Researcher: The target is plasmid maintenance system killer, from Bacteroidota.

Target sequence: MIVSIRHKALLAFYRDGNGARLPAPYLKKINRILDQLDAATDVDDIVQMSSGVHKLSGELADFWSIKVSPNFRIIFRFEDGDIHDVDYLDYH

Starting minibinder: QKLLNFLARRFKRRAKRKKQFPGGKRFVLPPAATGKTLSALAASDELSEEAWDAIDAAFDVMFEELDAKGIDALTLTKEELEKYLQEAWKAVQ

Modelled complex:
């Protein structure tokens, strides 16, 4: 389940359904990603979400990335069945 | 099935989140017809965006039906959830 969200606009959307500070064309996909992350219990659940999912390297080596749009991704850590530090990044 | 188990967990997690944050607005998705059964989707290696849209719309139908009947989603068995999911799936096709 999701235990922490670092991005304030994602937190507002997750908690309150307030997507005003997120890109309107992608609200449907962001909502789906958040629901799927909240239901995930193992890596198989994560990798089935889309072909755009992959693990990051470098400073973010414990993070996974899911493509929302050509320019934006959701990242998170997956540890012991829980989703941590969910964030929304501009990705070039 | 793996997909149906995952969808049941998604639905119950969303129901629990609604209880934790009752002032939150529901994100209502438009219906999206796929022309496929849930069994056909469960056999697929990867679901299309349209298939995921239809699943999300079916969840909205399920919540409306449970609210109308006064049923708490968290009390449902997996078999009961699957029945509601199948009916909601037909409704959004």
């Amino acid at each position: 389940m999701i235990v922490s969200i670092r991005h304030k606009a994602l937190l507002a959307f997750y908690r309150d359904g307030n997507g005003a500070r997120l890109p309107a064309p992608y609200l449907k996909k962001i909502n789906r990603i958040l629901d799927q992350l909240d239901a995930a219990t193992d890596v198989d659940d994560i990798v089935q979400m889309s072909s755009g999912v992959h693990k990051l390297s470098g400073e973010l080596a414990d993070f996974w990335s899911i493509k929302v749009s050509p320019n934006f991704r959701i990242i998170f850590r997956f540890e012991d069945g829980d989703i941590h530090d969910v964030d929304y990044l501009d990705y070039h | 099935q793996k997909l149906l188990n995952f969808l049941a967990r998604r639905f119950k997690r969303r129901a629990k989140r609604k209880k934790q944050f009752p002032g939150g607005k529901r994100f209502v998705l438009p219906p999206a017809a796929t022309g496929k059964t849930l069994s056909a989707l469960a056999a697929s290696d990867e679901l299309s965006e349209e298939a995921w849209d239809a699943i999300d719309a079916a969840f909205d139908v399920m919540f409306e039906e449970l609210d109308a009947k006064g049923i708490d989603a968290l009390t449902l068995t997996k078999e009961e959830l699957e029945k509601y999911l199948q009916e909601a799936w037909k409704a959004v096709q």

Modeller: Every structure and binding effect described here is computed, not measured.

Researcher: With F6Y, K18Y and L29Y, does the binder become less sticky toward the target?

Modeller: No, it is predicted to be far stickier, and becomes the template. Tyr29 keeps leucine's contact with target Lys28 and adds hydrogen bonds to target Asn31 and the Arg32 backbone, plausibly helping. Binder Tyr6 packs more loosely than phenylalanine, and neither residue at 18 makes lasting contact.

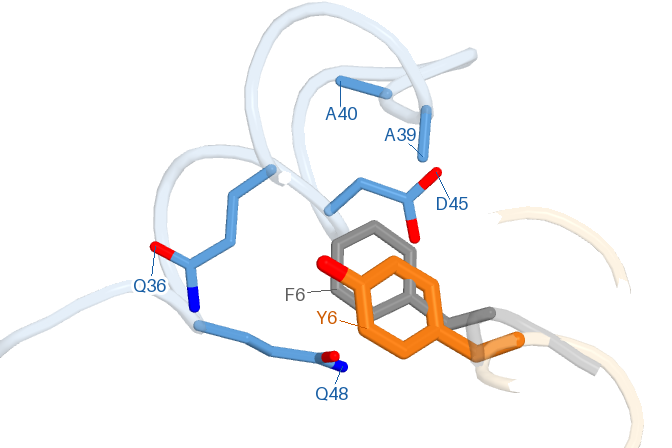
F6Y, with the old side chain gray, the new orange, and target residues including Gln36, Ala39 and Asp45 blue. These views use one predicted model apiece and draw its polar contacts as dashes; some don't hold up in repeat predictions, and the text doesn't count them.

Researcher: Is R9M with D53E an improvement or a regression?

Modeller: A large predicted regression. Met9 loses arginine's salt bridge to target Asp45 and hydrogen bond to the target's Ala39 backbone. Glu53 pairs only with target Lys28, whereas aspartate also reaches target Arg32.

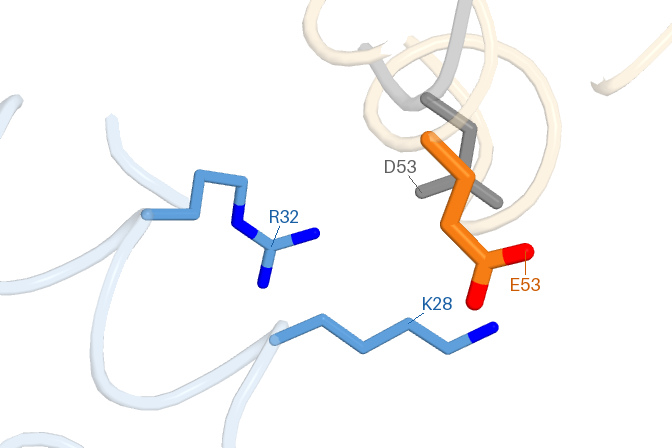
D53E beside target Lys28 and Arg32.

Researcher: What's the verdict on D53E with D56P?

Modeller: Unfavourable, with much weaker predicted binding and no reliable placement. Both template aspartates pair with target Arg32; proline removes one charge and may distort the binder's third helix.

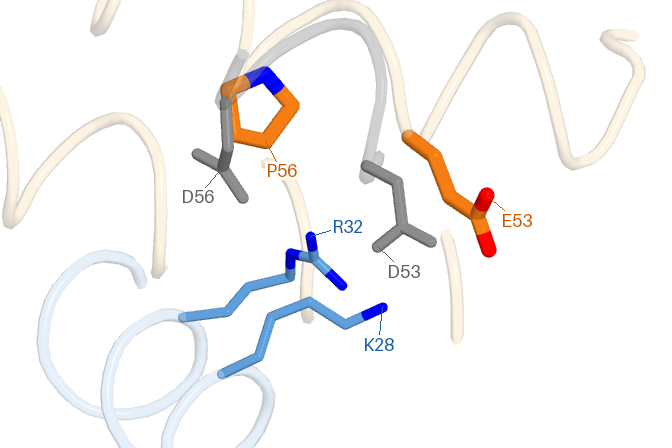
D53E and D56P overlaid on the template's pose, near target Lys28 and Arg32.

Researcher: Do Y6K, G24D and K25R make a better or a worse binder?

Modeller: A far worse one, as modelled, with no dependable pose. In the template, Tyr6 and Gly24 only graze the target, and Lys25 bonds backbone to backbone with target Asp16. These contacts don't single out a cause.

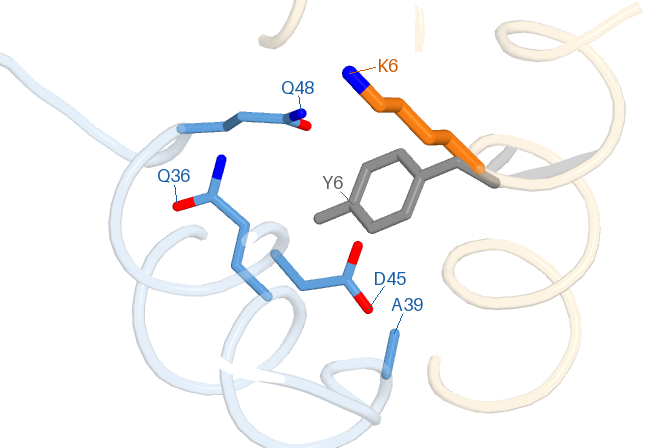
Y6K overlaid on the template's pose, near target Gln36, Ala39 and Asp45.

Researcher: Would R17K, Y29L and L38A bind better or worse than the template?

Modeller: Far worse, by prediction, and the placement is uncertain. Leucine cannot make Tyr29's side-chain hydrogen bonds, and lysine may not reproduce Arg17's links to target Tyr14, Asn31 and Asp35. Binder Leu38 has no persistent target contact.

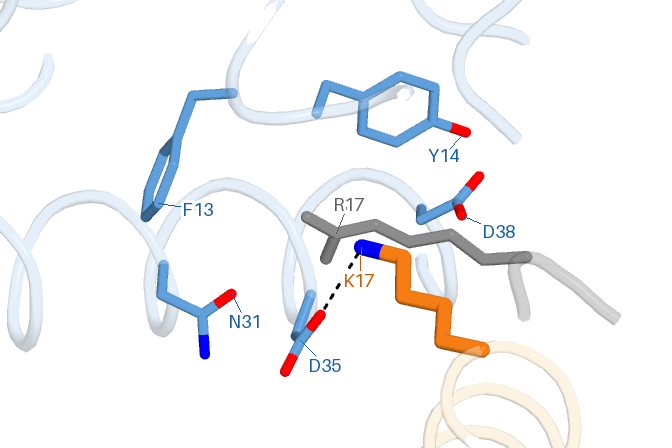
R17K beside target Tyr14, Asn31 and Asp35.

Researcher: Do R10H, R14I and F21A favour binding or disfavour it?

Modeller: They strongly disfavour predicted binding, leaving no trustworthy pose. The replaced residues touch target Ala39, Asp35 and the Tyr14–Arg15 stretch respectively, so several contacts may suffer together.

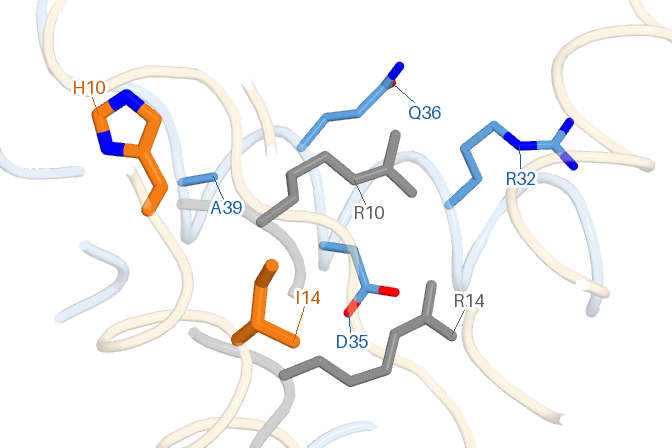
R10H and R14I overlaid on the template's pose, near target Arg32, Asp35 and Ala39.

Researcher: With R14I and G24H, does the binder become less sticky?

Modeller: No, it is modelled as stickier, and becomes the template. Ile14 trades a salt bridge with target Asp35 for packing. Where glycine only grazes the surface, His24 lies against target Arg15, Asp16 and Gly17 and hydrogen-bonds to the target's Tyr14 backbone, possibly outweighing that loss.

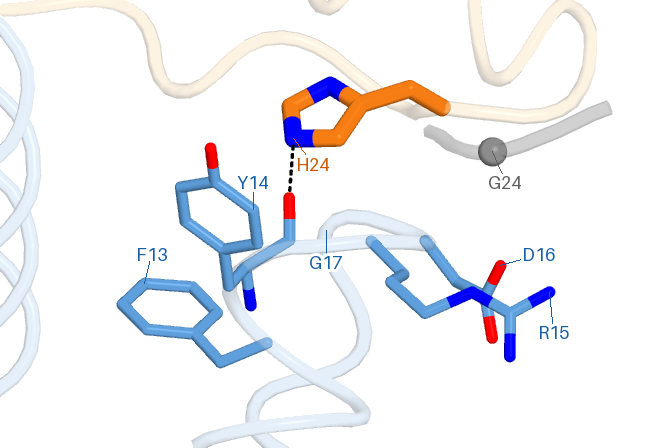
G24H beside target Tyr14, Arg15, Asp16 and Gly17.

Researcher: Are R9K, R10K and E46D an improvement or a regression?

Modeller: A large predicted regression, despite conserving every charge. Lys9 keeps target Thr41 but loses the bonds to target Asp45 and Ala39. Asp46 loses glutamate's hold on target Ser51, while Lys10 adds packing against target Asp35. Reach and shape appear to matter beyond charge.

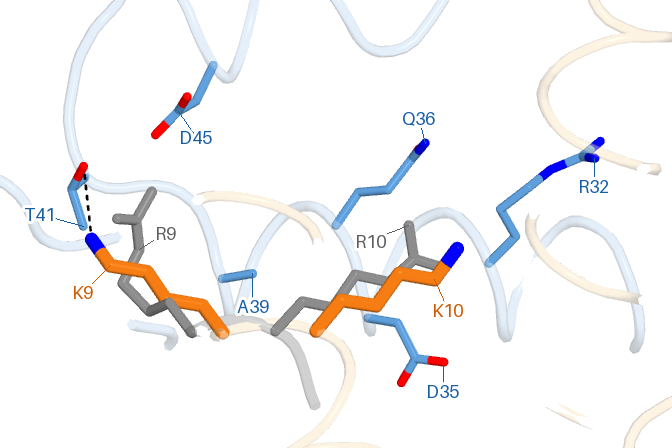
R9K and R10K beside target Asp35, Ala39, Thr41 and Asp45.

Researcher: What's the verdict on Y6R with E49D?

Modeller: Unfavourable: computed binding is much weaker. Arg6 leaves the ring's place against target Ala39 and Asp45 for target Gln48, probably sacrificing useful packing. Either acid at binder position 49 merely brushes target Arg32.

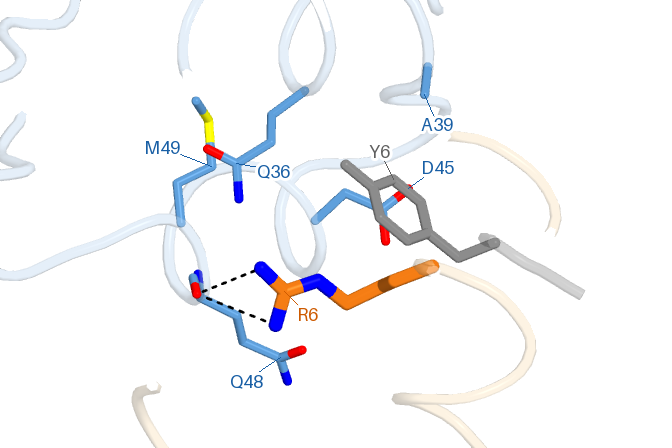
Y6R beside target Ala39, Asp45 and Gln48.

Researcher: Do R17V and E49W make a better or a worse binder?

Modeller: A much worse one, by prediction, with no settled pose. Valine cannot replace Arg17's salt bridges to target Asp35 and Asp38. Trp49 adds bulk where glutamate only skims target Arg32.

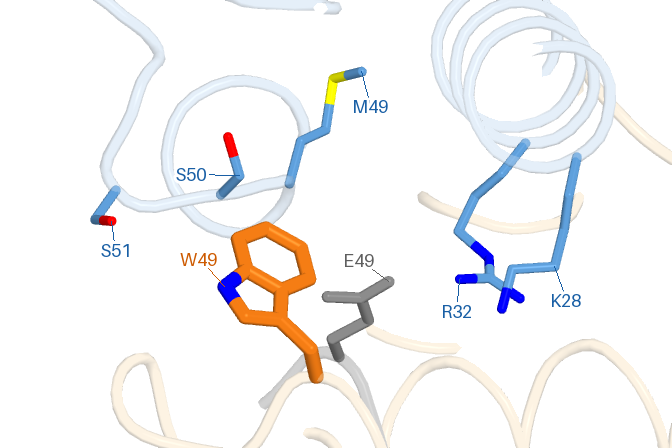
E49W overlaid on the template's pose, near target Arg32, Met49 and Ser50.

Researcher: Would Y6F with E46H bind better or worse?

Modeller: Better, as modelled, and both carry forward. Phe6 adds target Gln36 and Ala40 to tyrosine's contacts. His46 exchanges a hydrogen bond to the target's Ser51 backbone for packing across target Gln48, Ser50 and Ser51. Broader packing may explain the gain, although binder Tyr29 loses hydrogen bonds.

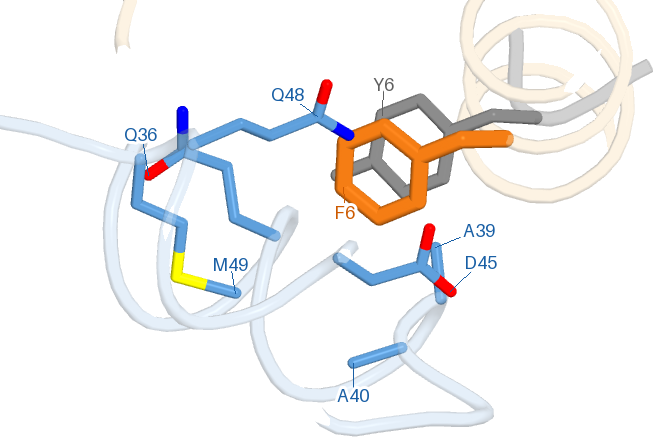
Y6F beside target Gln36, Ala39, Ala40 and Asp45.

Researcher: Do F21R, H24G and H46K favour binding or disfavour it?

Modeller: They disfavour it in the prediction. Arg21 replaces ring packing on target Arg15 with hydrogen bonds to the nearby backbone. That apparently cannot offset Gly24 losing histidine's contacts and Lys46 merely skimming target Ser51.

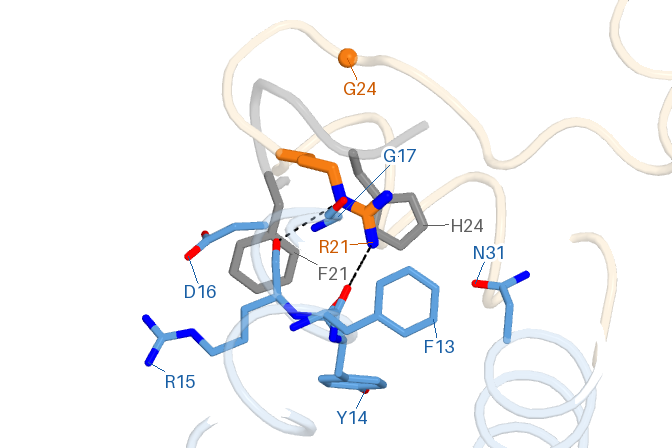
F21R and H24G beside target Phe13 through Gly17.

Researcher: With R17I, F27T and H46T, does the binder become less sticky?

Modeller: Yes, far less sticky, as computed. Ile17 loses the salt bridges to target Asp35 and Asp38, Thr27 loses the ring's packing on target Phe13, Leu27, Lys28 and Asn31, and Thr46 retains only target Ser50. These shorter side chains probably lack the reach.

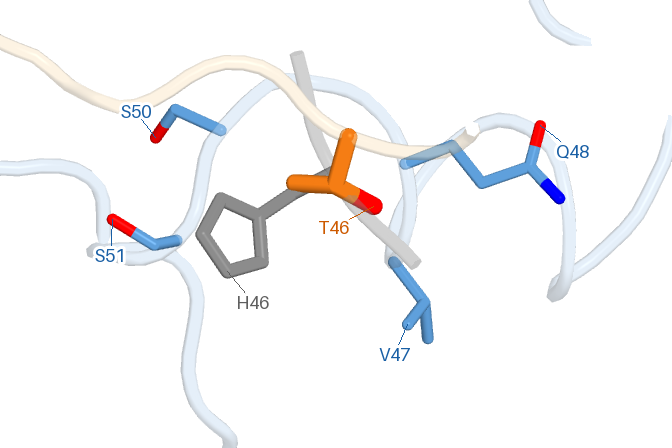
H46T beside target Gln48, Ser50 and Ser51.

Researcher: Are R10I, I14R and A51D an improvement or a regression?

Modeller: A predicted improvement, giving the new template. Ile10 keeps the packing on target Asp35, Gln36 and Ala39 while removing a positive charge near target Arg32, plausibly easing repulsion. Binder Arg14 restores its salt bridge to target Asp35. Neither residue at 51 makes lasting contact.

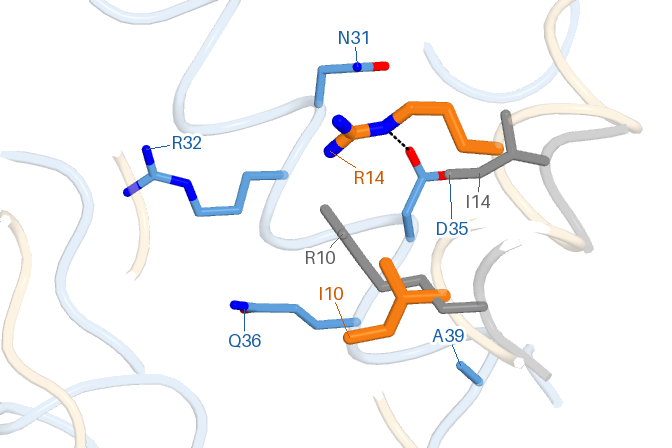
R10I and I14R beside target Arg32, Asp35, Gln36 and Ala39.

Researcher: What's the verdict on R9Q, Y18R and P30R?

Modeller: Unfavourable, with far weaker binding expected. Gln9 still touches target Ala39 but loses arginine's hydrogen bonds and its salt bridge to target Asp45, a likely cost. The new arginines lose their predecessors' glancing contacts with target Asn31 and Lys28.

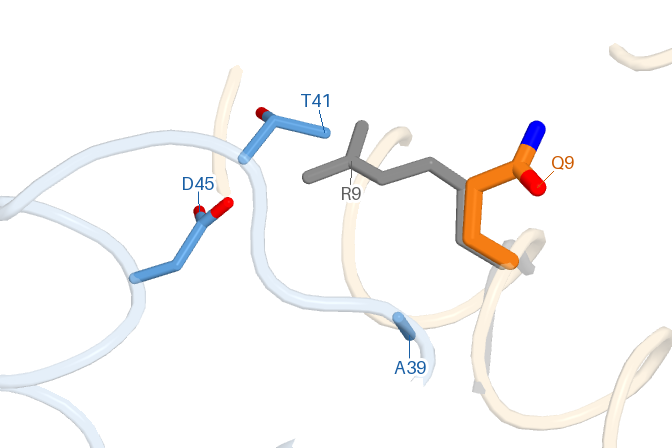
R9Q beside target Ala39, Thr41 and Asp45.

Researcher: Do F6N, F21N and D56Q make a better or a worse binder?

Modeller: A far worse predicted binder. Both asparagines give up aromatic packing, Asn6 around target Ala39 and Asn21 along target Arg15 to Gly17, though Asn21 hydrogen-bonds to target Asp16. Neutral Gln56 loses the salt bridge to target Arg32.

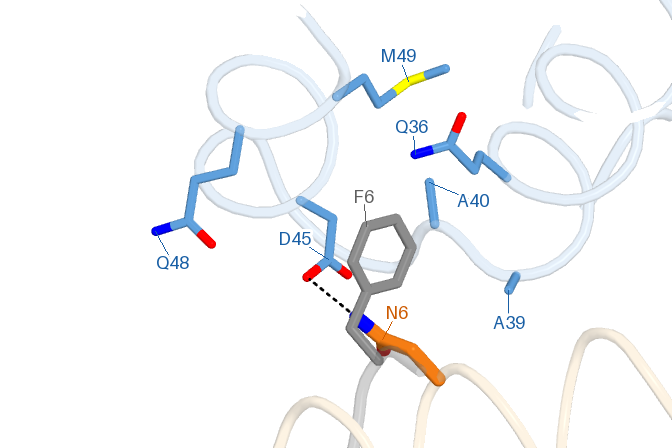
F6N beside target Gln36, Ala39, Ala40 and Asp45.

Researcher: Would F21Y, Y29F and D56L bind better or worse?

Modeller: Much worse, as modelled. Tyr21 retains only target Arg15 among phenylalanine's partners. Phe29 still packs but lacks tyrosine's hydrogen-bonding hydroxyl, and Leu56 touches target Arg32 without pairing with its charge. Packing alone seems a poor replacement here.

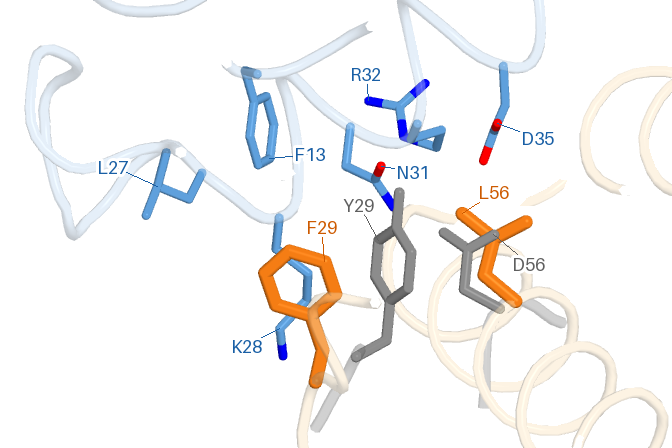
Y29F and D56L near target Lys28, Asn31 and Arg32, with the template overlaid on the variant's pose.

Researcher: Does F6Y with R17K favour binding or disfavour it?

Modeller: It disfavours predicted binding. Tyr6 keeps the ring's contacts and adds a hydrogen bond to the target's Gln36 backbone. Lys17 holds target Asn31 and Asp35 but loses arginine's bonds to the target's Phe13 and Tyr14 backbone, which may be the cost.

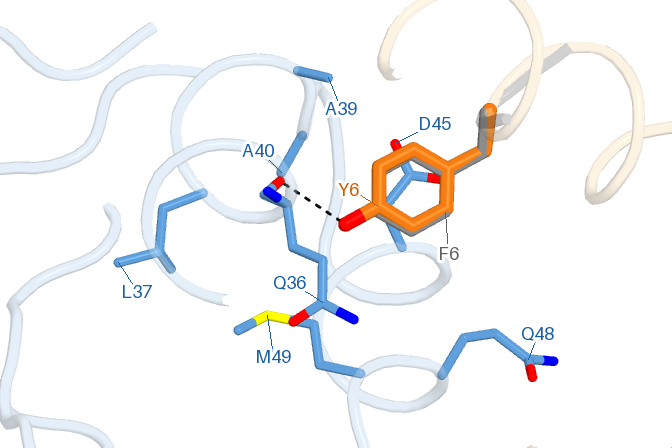
F6Y beside target Gln36, Ala39, Ala40 and Asp45.

Researcher: Which design ranks highest overall?

Modeller: The current template, predicted to bind far better than the start. It carries R10I, K18Y, G24H, L29Y, E46H and A51D, with binder Phe6 and Arg14 back as they began.

Its sequence: QKLLNFLARIFKRRAKRYKQFPGHKRFVYPPAATGKTLSALAASDHLSEEDWDAIDAAFDVMFEELDAKGIDALTLTKEELEKYLQEAWKAVQ

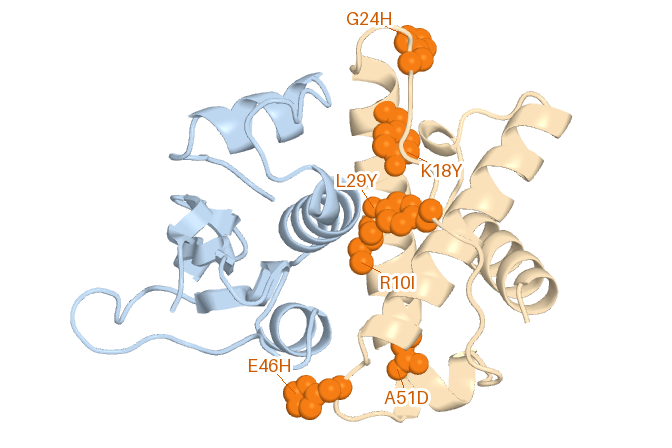
The final complex, with the target pale blue, the binder pale orange and side chains differing from the start as orange spheres.

Researcher: What does this target want from a binder?

Modeller: The substitutions come in groups, so individual preferences are inferred. On the binder's first helix, the predictions favour Arg9 facing target Asp45, and Arg17 linking target Asp35 with the backbone around target Tyr14. Arginine's broad charged tip can engage several partners at once. Alongside them, binder Phe6 and Ile10 supply nonpolar packing around target Gln36 and Ala39.

In the binder's loops, they favour rings: Phe21, Phe27, His46, a hydrogen-bonding Tyr29 and perhaps His24, whose contacts vary. On its third helix, they favour Asp53 and Asp56 paired with target Arg32.

They argue against replacing binder Arg9 or Arg17, even with lysine, removing the rings at positions 6, 21, 27 or 29, or taking the negative charge from position 56.